The surface this antibody covers lies on the WSC domain of mouse sialate:O-sulfotransferase 2. It consists of a short helix, neighboring loops and a few strand residues, with acidic side chains set among hydrophobic ones.

Target: KAKYIGCYLDDTQSRALRGVSFFDYKKMTVFRCQDNCAERGYLYAGLEFGAECYCGHKIQAANVSESDCDMECKGERGSVCGGINRLSVYRLQ

Starting antibody Fv: VH: QVQLVQSGAEVKKPGASVKVSCKAFGYNFTVGSIHWVRQAPGQGLEWVGWISLTSGTTKYAQKFQGRVTMTRDTSISTAYMELSRLRSDDTAVYYCARRGKLRLRGFGEVWGQGTMVTVSS VL: DIQMTQSPSSVSASVGDRVTIACRASQDIYNVLNWYQQRPGKAPQLLIYASSNLVSGVPSRFSGSGSGTDFTLTINSLQPEDFATYYCQQRFSDPHTFGGGTKLEIK

Predicted complex (target, then binder):
Amino acid sequence: KAKYIGCYLDDTQSRALRGVSFFDYKKMTVFRCQDNCAERGYLYAGLEFGAECYCGHKIQAANVSESDCDMECKGERGSVCGGINRLSVYRLQ
Amino acid sequence: QVQLVQSGAEVKKPGASVKVSCKAFGYNFTVGSIHWVRQAPGQGLEWVGWISLTSGTTKYAQKFQGRVTMTRDTSISTAYMELSRLRSDDTAVYYCARRGKLRLRGFGEVWGQGTMVTVSS
Amino acid sequence: DIQMTQSPSSVSASVGDRVTIACRASQDIYNVLNWYQQRPGKAPQLLIYASSNLVSGVPSRFSGSGSGTDFTLTINSLQPEDFATYYCQQRFSDPHTFGGGTKLEIK
């Protein structure tokens, strides 16, 4: 069970979620990212660019307009998986 | 190539409503967001709001709350902005816009040509 | 709401001049700022996103800088086609407010 926290800035030189990451340019879904991060004991999971998953214990970036989290997940039509340099962040528990 | 084509100019009386359409070409209309911006004659740009094409979620500038409704119809790749209880100070060109080339790390925007809405008695 | 204060409101300049336009946000918007050019009778066109990144196809004489609250658009060696109105816009939070605009006119 995860709670959506918001859309966050992200940058390759200053990551918002600084744990592990994994990318799936064919099948990424919000659930797959959440499940993967939860299995590794992280508090947060973040989706970016439709296909990138980042995990972390803290959100180290600013919350921004939700309009920038506008990319569809590669593995699920109708689901949002962040945007260009933007994370859709979920709190896991 | 992505294009946004808007409906034609409208002349309305105070108290009426107007519905402006914004039709997308060359684009997966279930992804991204459409922003609406207006410009009164001789004035600057004013953000009206946005609608998520993915979820249908909307956000409006406070001054338009209760008078504006943004919708989309994915079957015909069209977004709409309806503004009700029109006043003379709603006279403006209304634009729709979206982020271009969402599948690349590059960035650009596509703007519709604008729709002139004139509100006069 | 985040206010965007743009200055000057107008500039009179000659072809070949260097022009600088300033934009100040009422609070920290990081680098989430766009610059637009608008010619009379036309829709705005995005020139610069994320404060300093040129959109593909925009001439290199345009540049942007700044972060936090203070931002600058610079046009080096003005060309005839650069005489237009320029707007900054913050996209950090809703509503996505614009500056008041800067009209660049030929001297």

Everything said here about binding, from contacts to outcomes, comes from computed structures rather than measurements. Numbering is sequential along each chain, and residues without a heavy-chain or light-chain label belong to the target. Each step mutates the template, meaning the best design so far.

## Step 1: Lysine to histidine

Problem: What does heavy-chain K101->H do in CDR-H3?

Solution: Predicted affinity increases slightly, and this becomes the template. Neither side chain holds a steady contact with the target, so the contacts leave the gain unexplained.

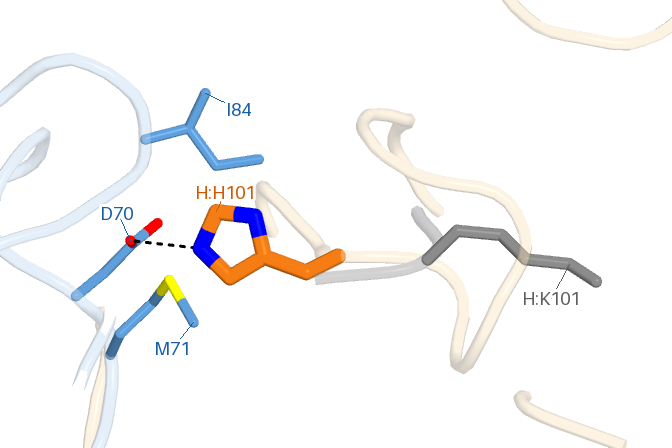
Heavy-chain K101->H, with the old side chain gray, the new one orange, and target D70, M71 and I84 blue. These views use one predicted model apiece and draw its polar contacts as dashes; the discussion ignores those that don't recur across predictions.

## Step 2: Tryptophan in CDR-H1

Problem: How does heavy-chain V31->W fare?

Solution: The modelled interaction is about as strong, so the template stays. Valine touches E72, G78 and V80, whereas tryptophan rests against M71. Heavy-chain N28 and heavy-chain T30 lose their hydrogen bonds to the target while heavy-chain S33 gains one to D70, perhaps an even trade.

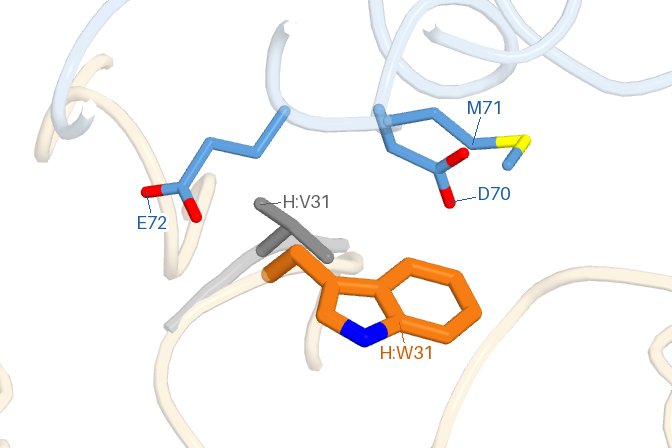
Heavy-chain V31->W near target D70, M71 and E72, with the old binder overlaid on the new pose.

## Step 3: Tyrosine in CDR-L3

Problem: What follows from light-chain R91->Y?

Solution: The calculation disfavors it, and it is dropped. Arginine only grazes S65, S67 and D68, while tyrosine lies against D68. Removing a positive charge beside that acid may be costly, and CDR-H1 also loses hydrogen bonds to E72 and R77.

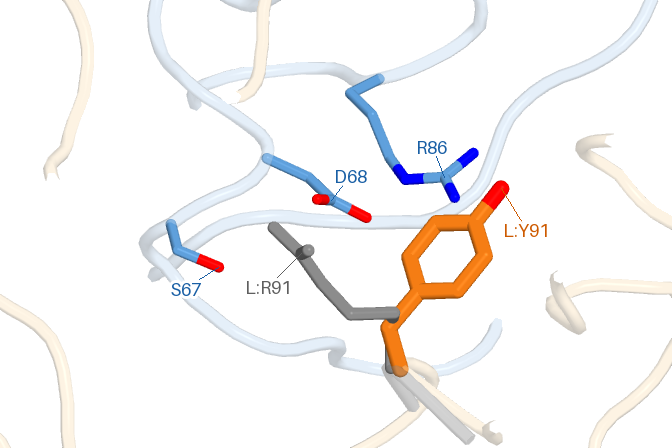
Light-chain R91->Y with target S67, D68 and R86.

## Step 4: Aspartate in CDR-H1

Problem: What about heavy-chain V31->D?

Solution: The calculation slightly favors it, making it the template. Aspartate trades valine's contacts for one with M71 and a hydrogen bond to the E72 backbone, while heavy-chain T54 reaches E72 and S79. These gains may just outweigh the hydrogen bonds that neighboring CDR-H1 residues lose to E72 and R77.

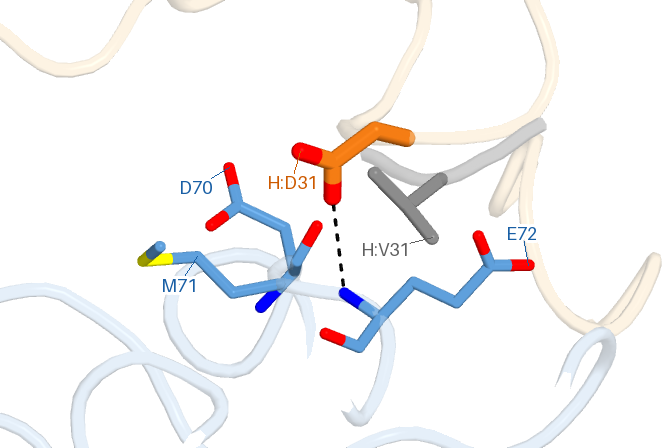
Heavy-chain V31->D near target D70, M71 and E72, with the old binder overlaid on the new pose.

## Step 5: Across the heavy-chain loops

Problem: How do heavy-chain T30->Y, T54->W, R99->H and H101->D fare together?

Solution: Predicted affinity decreases sharply, and the template stays. Tyrosine meets R77, and tryptophan keeps most of threonine's contacts. However, the salt bridge from heavy-chain R99 to D68 becomes a hydrogen bond. Heavy-chain H101, which in this template lies against M71 and I84, gives way to an aspartate that only brushes M71. A more negative CDR-H3 plausibly suits this acidic surface poorly, though no mutation is isolated.

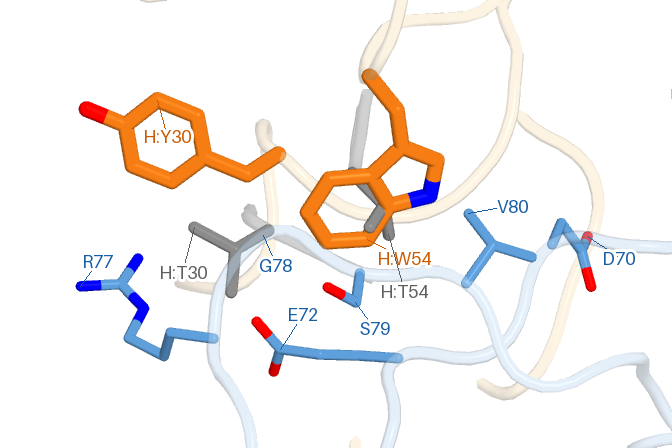
Heavy-chain T54->W and T30->Y with target D70, E72, R77, G78, S79 and V80.

## Step 6: Around the target helix

Problem: What happens when heavy-chain H35->G, W50->N and R99->N join light-chain H96->Y?

Solution: This variant is expected to be a far weaker binder and is set aside. In the template, heavy-chain H35 skims S67, heavy-chain W50 covers E66 and S67, heavy-chain R99 pairs with D68, and light-chain H96 hydrogen-bonds to S65. The variant cannot be placed reliably on the target, so its contacts are unknown. Replacing so many partners of this region probably undermines the fit.

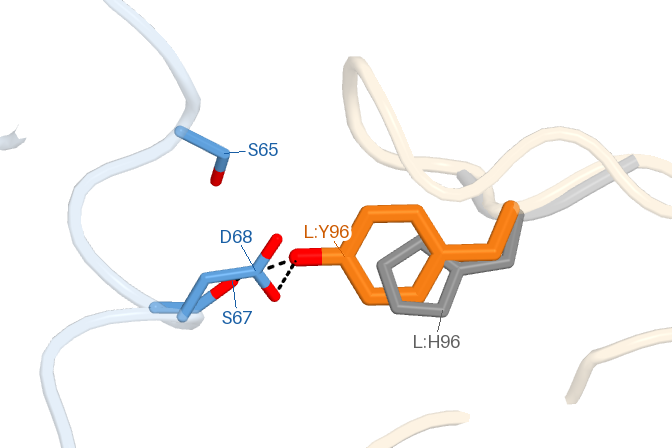
Light-chain H96->Y near target S65, S67 and D68, with the old binder overlaid on the new pose.

## Step 7: Phenylalanine in CDR-H1

Problem: What is the effect of heavy-chain S33->F?

Solution: Predicted affinity is essentially unchanged, as is the template. Serine hardly reaches S67 and D70, while the ring settles against both and E66. Hydrogen bonds from CDR-H1 to the backbone of D70 and E72 disappear, which may cancel the benefit.

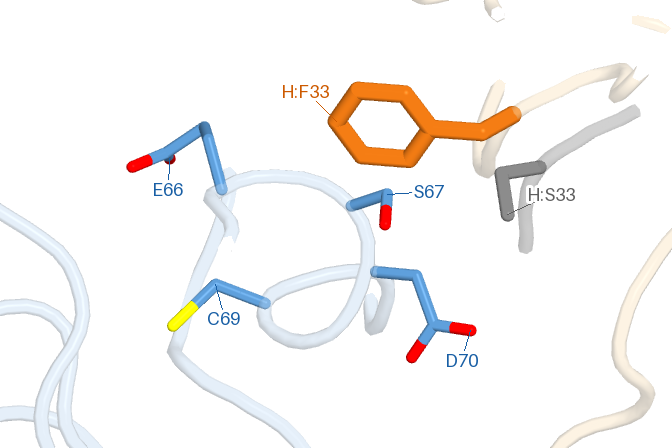
Heavy-chain S33->F with target E66, S67, C69 and D70.

## Step 8: Asparagine in CDR-H2

Problem: How does heavy-chain T54->N compare?

Solution: The modelled interaction gets weaker, so threonine stays. It fits against E72, G78, S79 and V80, whereas asparagine keeps only G78 and V80. Threonine's branched shape and methyl group may suit this loop better than a polar amide.

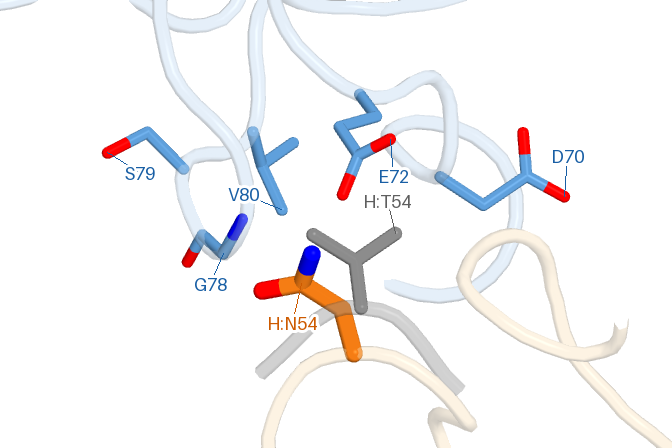
Heavy-chain T54->N with target D70, E72, G78, S79 and V80.

## Step 9: CDR-H1 with CDR-H3

Problem: What comes of combining heavy-chain D31->V, S33->F, L102->S and F107->I?

Solution: Predicted affinity increases greatly, and all four enter the template. The restored valine gives up aspartate's hydrogen bond but nestles against D70, M71, E72, G78 and V80. The new phenylalanine covers E66, S67 and D70. In CDR-H3, isoleucine reaches I84 where the old ring had no stable contact, and serine skims F49 where leucine skimmed I84.

Heavy-chain T30 also gains a hydrogen bond to E72, and heavy-chain H101 gains one to D70. Better hydrophobic fit is a plausible cause, but the credit belongs to the set: heavy-chain S33->F alone makes little difference, and valine earlier trails aspartate slightly.

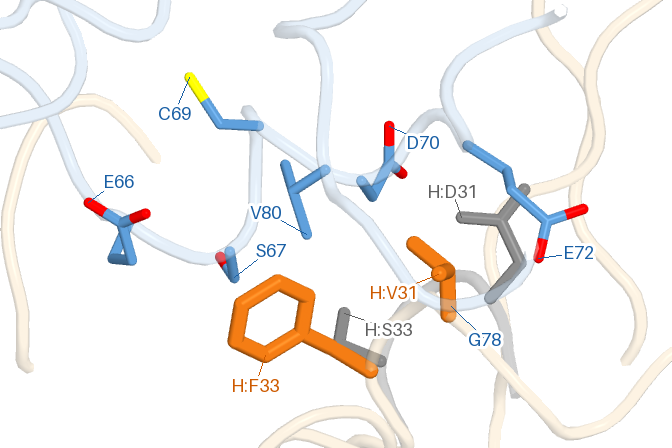
Heavy-chain D31->V and S33->F near target E66, S67, D70, E72, G78 and V80, with the old binder overlaid on the new pose.

## Step 10: Lysine in CDR-H3

Problem: What does heavy-chain G106->K change?

Solution: The calculation has no clear preference, so glycine stays. Both residues only brush I84, and the added charge finds no steady acidic partner.

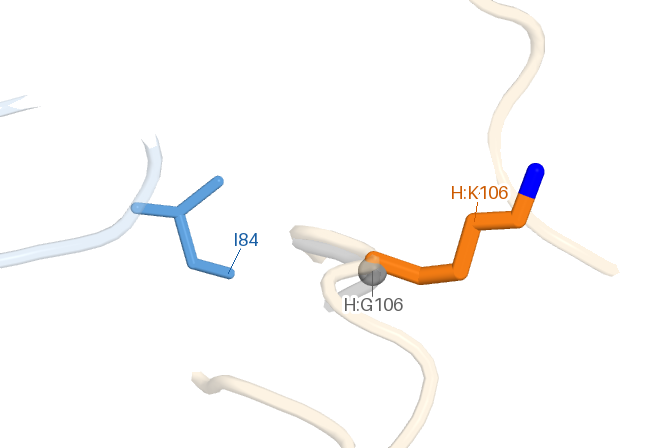
Heavy-chain G106->K beside target I84.

## Step 11: Leucine in CDR-L3

Problem: How does light-chain H96->L turn out?

Solution: Predicted affinity holds about level, and the template is kept. Histidine hydrogen-bonds to S65 and S67, which leucine merely grazes. Those bonds may contribute little, or new contacts may compensate, since heavy-chain R99 presses against D68 and light-chain V32 against L9.

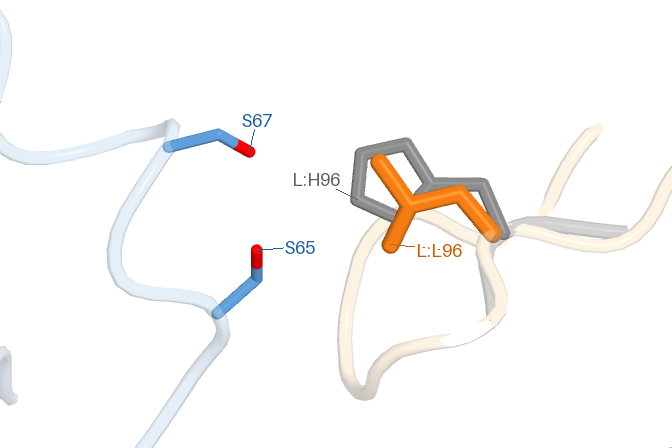
Light-chain H96->L with target S65 and S67.

## Step 12: Histidine in CDR-L3

Problem: Where does light-chain D94->H lead?

Solution: The modelled interaction gets much weaker, and aspartate is retained. Histidine keeps the hydrogen bond to S65 and also leans against it, so local contacts do not explain the drop. Farther away, heavy-chain V31 loses touch with D70 and M71, which may reflect a shifted fit.

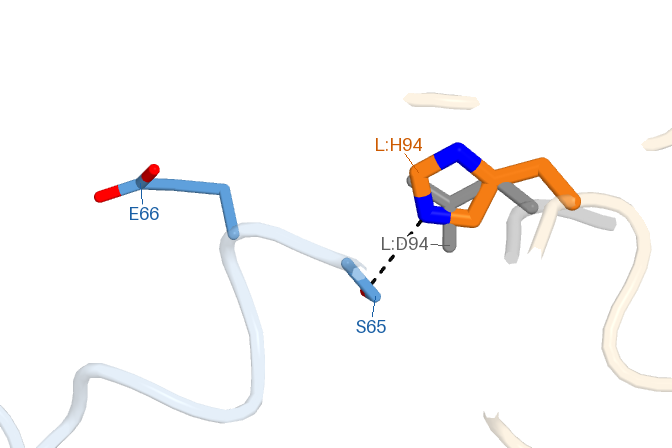
Light-chain D94->H with target S65 and E66.

## Step 13: Valine in CDR-H3

Problem: What happens with heavy-chain G106->V?

Solution: It is expected to bind about as well, leaving the template in place. Valine, like glycine and lysine, scarcely reaches I84, suggesting a tolerant position at the rim.

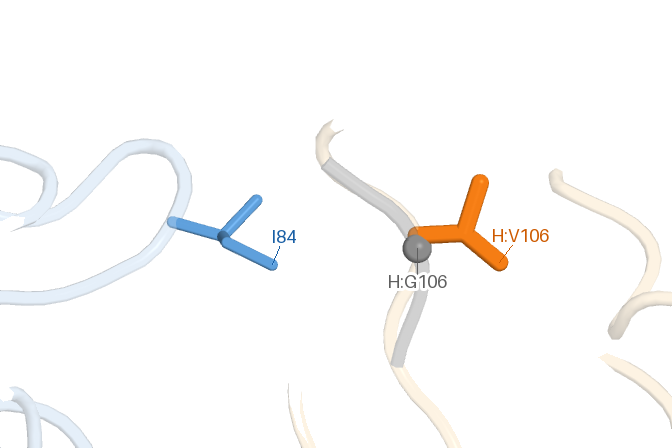
Heavy-chain G106->V beside target I84.

## Step 14: CDR-H1 with CDR-L1

Problem: How do heavy-chain N28->E, V31->M and G32->K fare alongside light-chain Y30->I?

Solution: The set is disfavored by the calculation and is not kept. Where glycine grazed D70, lysine runs along D70, M71 and E72 and forms a salt bridge with E72. But glutamate loses asparagine's hydrogen bond to R77, methionine holds none of valine's contacts, and isoleucine touches only L9 where tyrosine also reached A62. Together these losses seem to outweigh the new salt bridge.

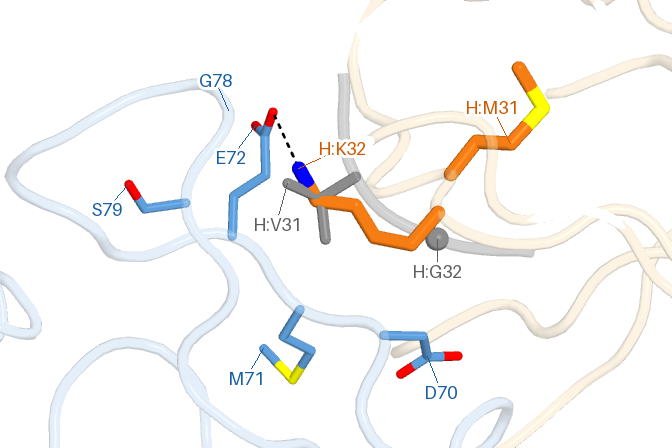
Heavy-chain V31->M and G32->K near target D70, M71, E72, G78 and S79, with the old binder overlaid on the new pose.

## What the target wants

The best design comes from step 9 and is expected to be a far stronger binder than the start. It differs by heavy-chain S33->F, K101->H, L102->S and F107->I.

Its sequence: VH: QVQLVQSGAEVKKPGASVKVSCKAFGYNFTVGFIHWVRQAPGQGLEWVGWISLTSGTTKYAQKFQGRVTMTRDTSISTAYMELSRLRSDDTAVYYCARRGHSRLRGIGEVWGQGTMVTVSS VL: DIQMTQSPSSVSASVGDRVTIACRASQDIYNVLNWYQQRPGKAPQLLIYASSNLVSGVPSRFSGSGSGTDFTLTINSLQPEDFATYYCQQRFSDPHTFGGGTKLEIK

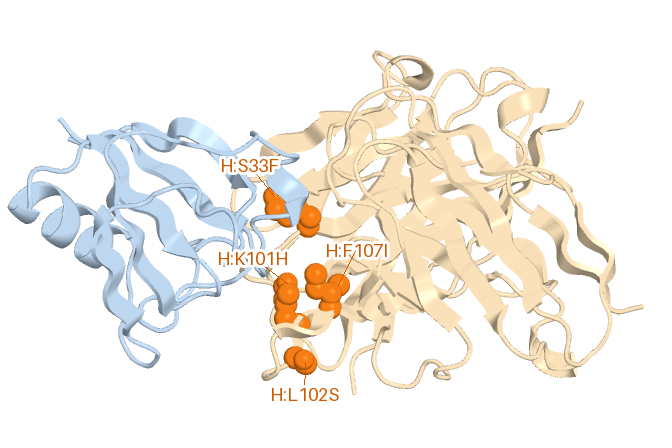
The whole complex, with the target pale blue, the binder pale orange, and side chains that differ from the start as orange spheres.

The predictions favor positive or polar partners for the target's acids. Heavy-chain R99 and light-chain R91 pair with D68, heavy-chain R105 pairs with E52, and heavy-chain H101 hydrogen-bonds to D70. Light-chain D94 is an acid worth keeping, facing S65.

The favored design also sets aromatic rings over the helix, with heavy-chain F33 and heavy-chain W50, and near A62, with light-chain Y30 and light-chain F92. Compact branched side chains meet the loops: heavy-chain V31 and heavy-chain T54 at V80, and heavy-chain I107 at I84. Several of these preferences rest only on grouped mutations or modelled contacts.

Heavy-chain G106 and light-chain H96 tolerate the replacements tried. The predictions argue against making CDR-H3 more negative, replacing the helix's partners wholesale, or introducing light-chain R91->Y, light-chain D94->H or heavy-chain T54->N. They favor judging a mutation by the whole interface, because a contact gained in one place often comes with another lost elsewhere.